# Shaping a minibinder for a molybdopterin oxidoreductase

The target was a molybdopterin oxidoreductase from the FCB group.

Target sequence: MSHINTKDIVCIVCPVGCKLTIEKSGDEYLVKGNKCKRGYDYAIEELTHPTRMLTSTVKLTGSHHVRLPVHSSVPIPKDLIFKAMNVINACTVKAPVRTGEVLIENILNTGVNICSSRTIE

Starting binder: DRLRRIFKRVFAEIKDEELLSQFFNNVVALWEDFENSGGKISKEDFKEDVLAIAEILKLNLPKKERKLFIERVEEFIEELLASQ

All structures and outcomes here were computed rather than measured, and real binding may differ.

## Helix 3 along the target's loops

Relative to the starting design, N60F made a far poorer predicted binder. The binder's N60 had rested against target R52 and M53, hydrogen bonding to the M53 backbone. Phenylalanine's side chain cannot make that bond, a possible reason why this design had no reliable placement.

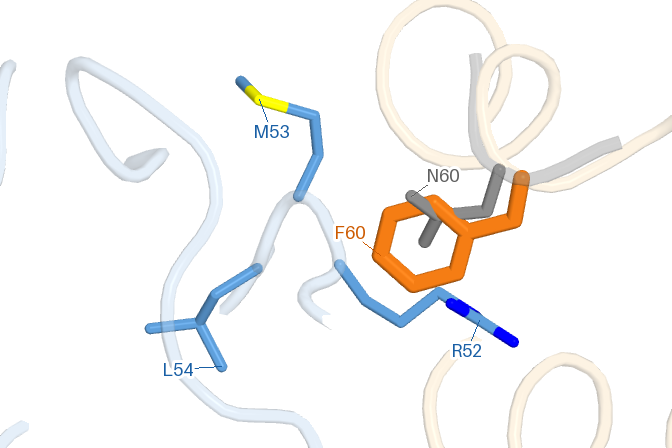
N60F overlaid on the earlier pose, with the old side chain gray, the new one orange and target R52, M53 and L54 blue. Only one of the repeated predictions is pictured each time, with dashes for its possible hydrogen bonds; the text counts only contacts that most of the models share.

With D49Y, the starting binder was expected to bind less tightly. Tyrosine kept the contact with target P69 and added a hydrogen bond to H65, but gave up aspartate's salt bridge to R118. The charge pair was probably worth more.

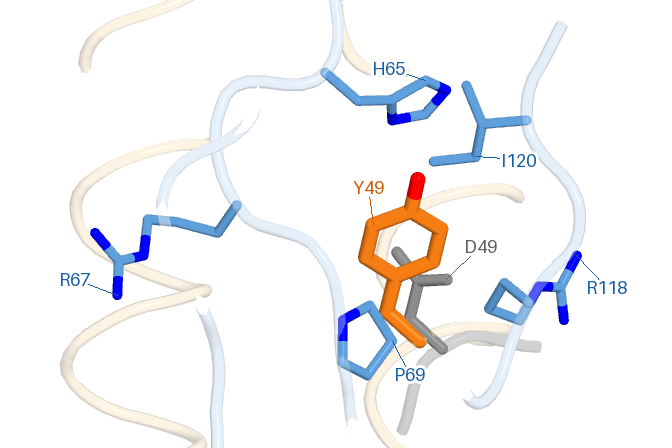
D49Y among target H65, P69 and R118.

Applying L30I and I56E to the start sent predicted binding sharply down. The binder's L30 had touched target T57, while I56 lay against target M53, T55 and H71. Burying a charge there may have been costly, but no dependable pose emerged, and neither mutation was tested alone.

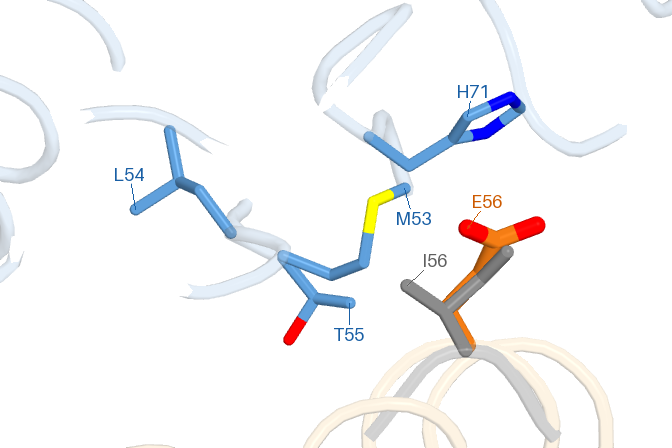
I56E overlaid on the earlier pose, beside target M53, T55 and H71.

## Helix 2 and the connecting loop

Compared with the start, E18R, N26K and A29R made a much poorer predicted binder. Originally, binder E18 met target K78 and F82, N26 hydrogen bonded to target T55, and A29 grazed target T57 and R67. Added positive charge near K78 and R67 may have been repelled, though the new pose was too uncertain to tell.

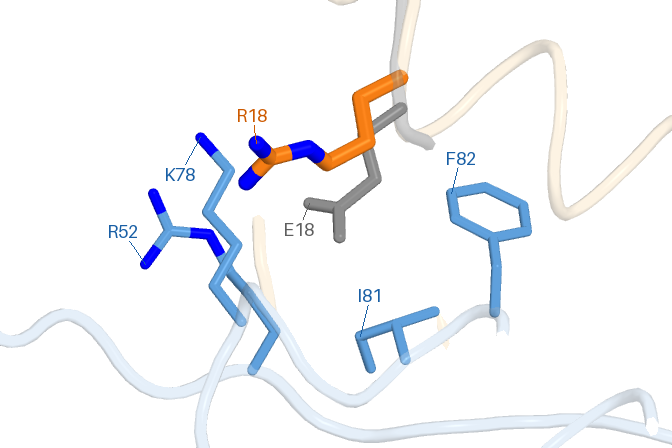
E18R overlaid on the earlier pose, near target R52, K78 and F82.

With D33E, I41D and I56E, the binder was expected to bind far less tightly than the start. Binder D33 had hydrogen bonded to the target's R67 backbone, and I41 had skimmed target H64 and H65. Again a design containing I56E could not be placed reliably, casting suspicion on that mutation without isolating it.

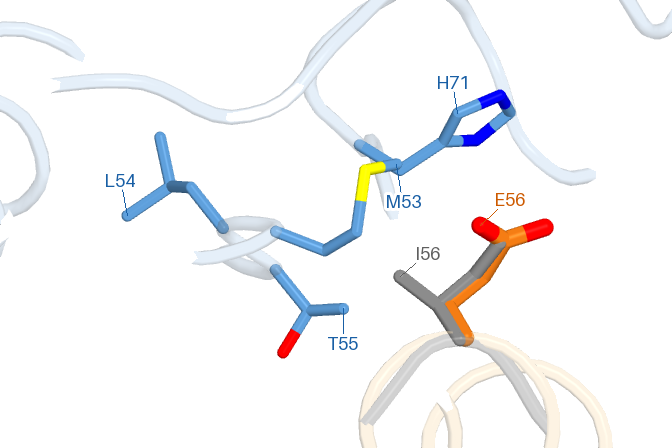
I56E superimposed on the earlier pose, with target M53, T55 and H71.

When D33Q and I41Q were applied to the start, predicted binding went up. Binder Q33 hydrogen bonded to the backbone of target V66 as well as R67, plausibly because an amide can both donate and accept. Q41, like isoleucine, only brushed target H64 and H65. Although contacts with target K78 and I81 and the bond from binder N26 to the T55 backbone disappeared, this became the best design so far, and both mutations carried forward.

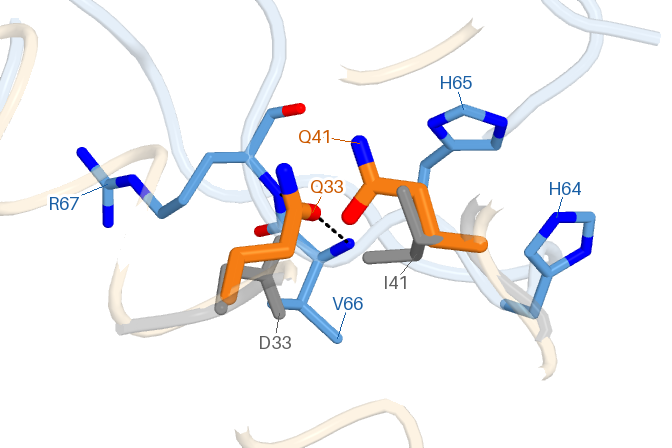
D33Q and I41Q beside target H64, H65, V66 and R67, with the old binder overlaid on the new pose.

## Around target P69 and R118

Relative to this new best, E48P, I53V and I56L made a far poorer predicted binder. Binder E48 had formed a salt bridge with target R118, and both isoleucines had leaned on target T55. Proline removes the charge and tends to disrupt helices, but without a trustworthy pose the cause stayed unclear.

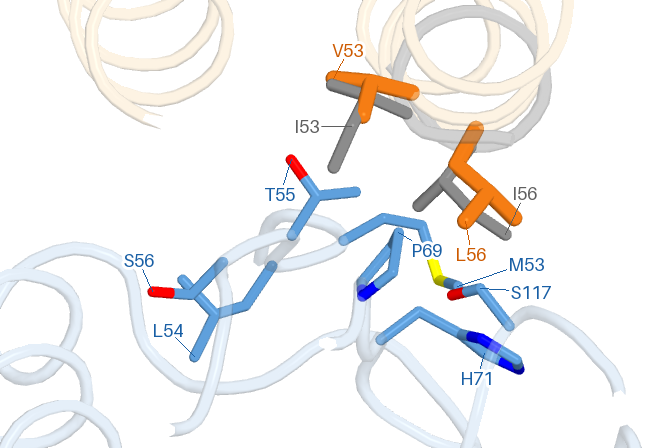
I56L and I53V near target M53, T55, P69 and H71.

With L30H and E48Q, the binder was expected to bind much less tightly than the best design so far. Histidine lay against target R67, L68 and P69 instead of T57, while neutral Q48 lost the salt bridge and scarcely reached target R118. Either change could have outweighed the restored bond from binder N26 to the target's T55 backbone.

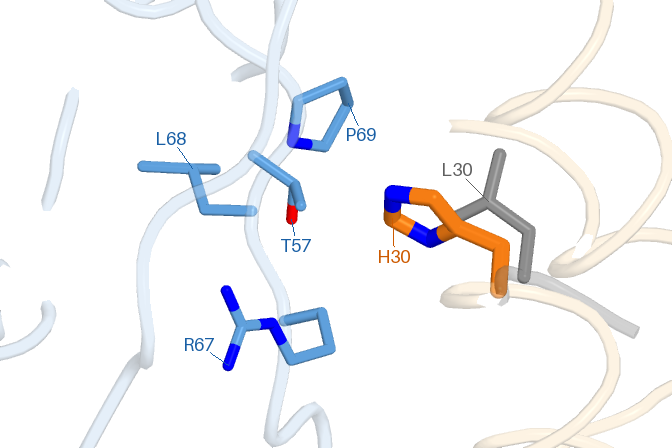
L30H among target T57, R67, L68 and P69.

Adding D49Y and N60E to the best design so far lowered predicted binding steeply. No reliable pose showed what became of D49's salt bridge to target R118 or N60's bond to target M53. D49Y had already hurt alone, so it probably contributed.

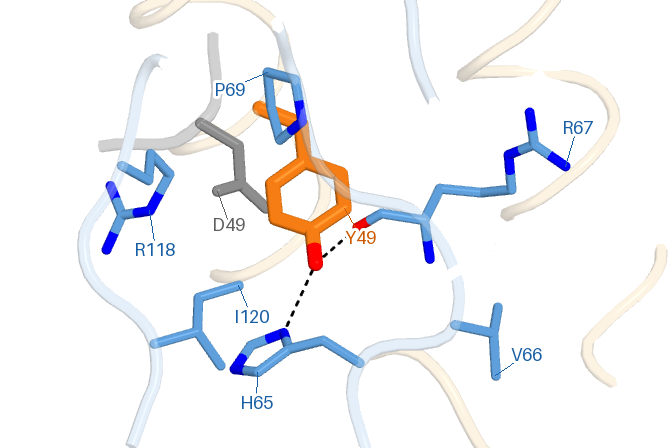
D49Y beside target H65, R67, P69 and R118.

Against the best design so far, I53N made a better predicted binder. Asparagine kept isoleucine's contacts with target T55 and P69 while adding hydrogen bonds to S117 and the S56 backbone. This spot apparently offered polar partners that a hydrocarbon could not use. Elsewhere, binder Q22 and N26 gained hydrogen bonds to target T55, and E18 returned to target K78. I53N was kept.

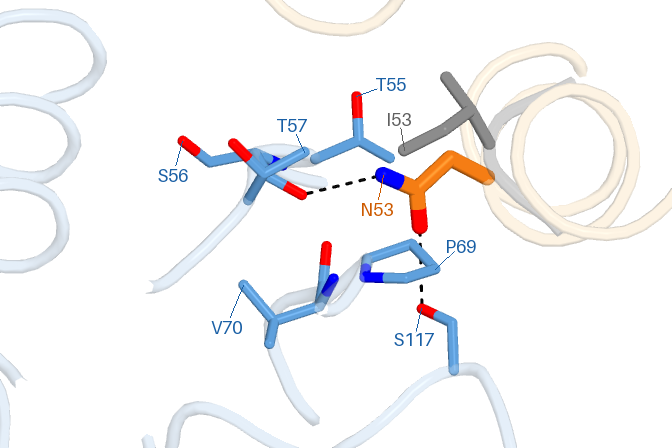
I53N among target T55, S56, P69 and S117.

## Along the target's T55 strand

With F11L, N26D and Q41V added, the binder was expected to bind more tightly still. D26 preserved asparagine's hydrogen bond to target T55, V41 settled against target H65 where glutamine had only brushed it, and position 11 stayed without a lasting target contact. Binder D45 gained a salt bridge to target R118, although Q22 lost some contacts. No mutation could be credited alone, and all three carried forward.

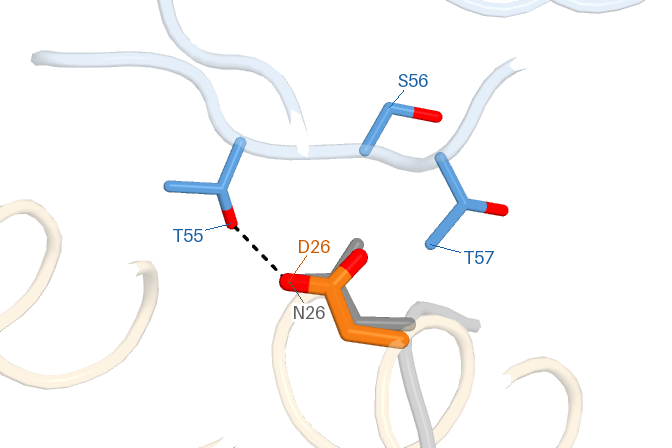
N26D beside target T55, S56 and T57.

When E18I, L30Y and D45T were applied to that design, predicted binding fell sharply. I18 and Y30 spread over more of the target, reaching F82 and P69 respectively. However, the salt bridges from binder E18 to target K78 and from D45 to target R118 vanished, as did Q22's bond to the T55 backbone. Extra packing seemed a poor substitute.

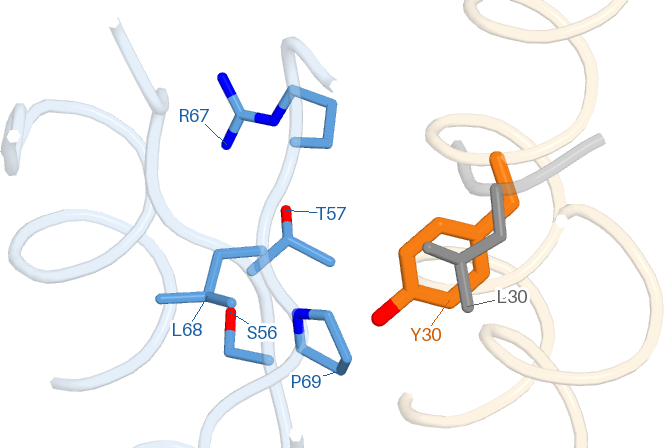
L30Y near target T57, R67 and P69.

Relative to the best design so far, E18P, Q22K and I56K made a much poorer predicted binder. P18 lost hold of target K78, though K22 kept the bond to the target's T55 backbone. Of isoleucine's target partners, K56 retained only H71. The binder shifted and its D26 and N53 left T55, suggesting that the center of the interface had loosened.

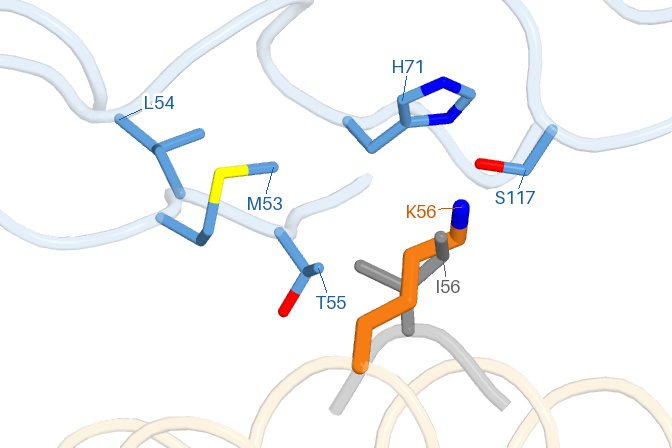
I56K with target M53, T55 and H71.

## Helix 3 against target M53 and S117

With Q22T and N60M, the binder was expected to bind far less tightly than the best design so far. The shorter threonine lost the hydrogen bond to the target's T55 backbone. Methionine still touched target R52 and M53 but lost the M53 backbone bond. The binder moved, suggesting that these bonds had helped position it.

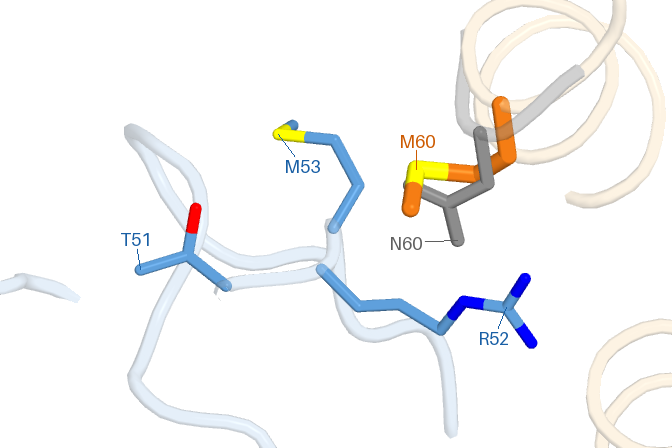
N60M beside target T51, R52 and M53.

Applying D49E and N60E to the best design so far brought predicted binding down. E49 kept the salt bridge to target R118 and added a hydrogen bond to H65, while E60 kept the bond to the target's M53 backbone. Binder E48 and L59 lost packing against R118 and M53 respectively, but other contacts appeared, so the decline had no clear explanation.

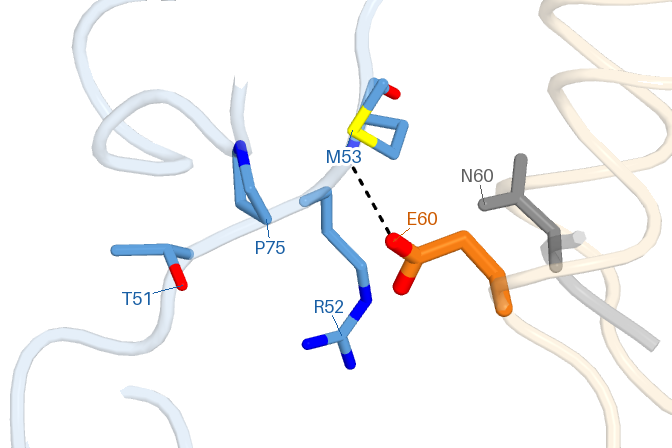
N60E near target R52, M53 and P75.

Compared with the best design so far, A52Y made a poorer predicted binder. Alanine had nestled against target S117 and R118, whereas tyrosine touched S117 and T99. The ring may have been too bulky, though binder D45 and D49 gained contacts with R118, leaving the cause uncertain.

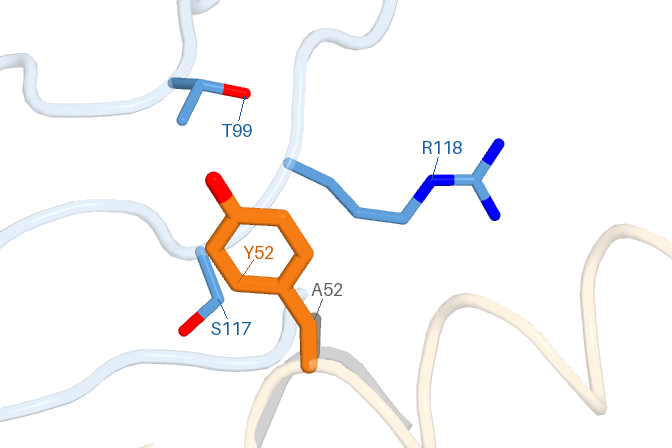
A52Y beside target T99, S117 and R118.

## The whole interface

The best design overall carried F11L, N26D, D33Q, I41V and I53N. It was predicted to bind far better than the start, with a confidently modelled interface.

Final binder: DRLRRIFKRVLAEIKDEELLSQFFNDVVALWEQFENSGGKVSKEDFKEDVLANAEILKLNLPKKERKLFIERVEEFIEELLASQ

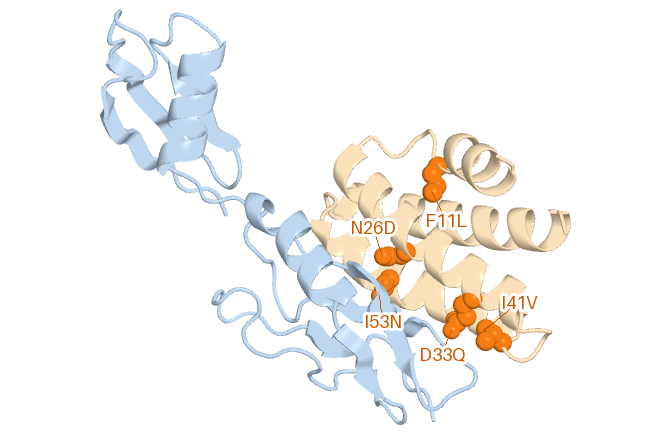
The final complex, with the target pale blue, the binder pale orange and side chains that differ from the start as orange spheres.

The predictions favored a binder whose polar side chains hydrogen bonded to the target's backbone: Q22 to T55, Q33 to V66 and R67, N53 to S56, and N60 to M53. Single mutations gave the clearest support to asparagine at positions 53 and 60. At position 26, either aspartate or asparagine could bond to target T55.

They also favored acidic residues facing the target's positive charges, with E18 at K78 and D45, E48 and D49 around R118. Modest nonpolar side chains completed the fit: binder L30 on target T57, V41 on H65, A52 on S117 and R118, and I56 on M53, T55 and H71.

The predictions argued against aromatic rings at binder positions 49, 52 and 60. More tentatively, since these mutations came in groups, they disfavored charge at 56, rings at 30, proline in the interface helices, added positive charge along helix 2, and trading salt bridges or backbone hydrogen bonds for extra packing.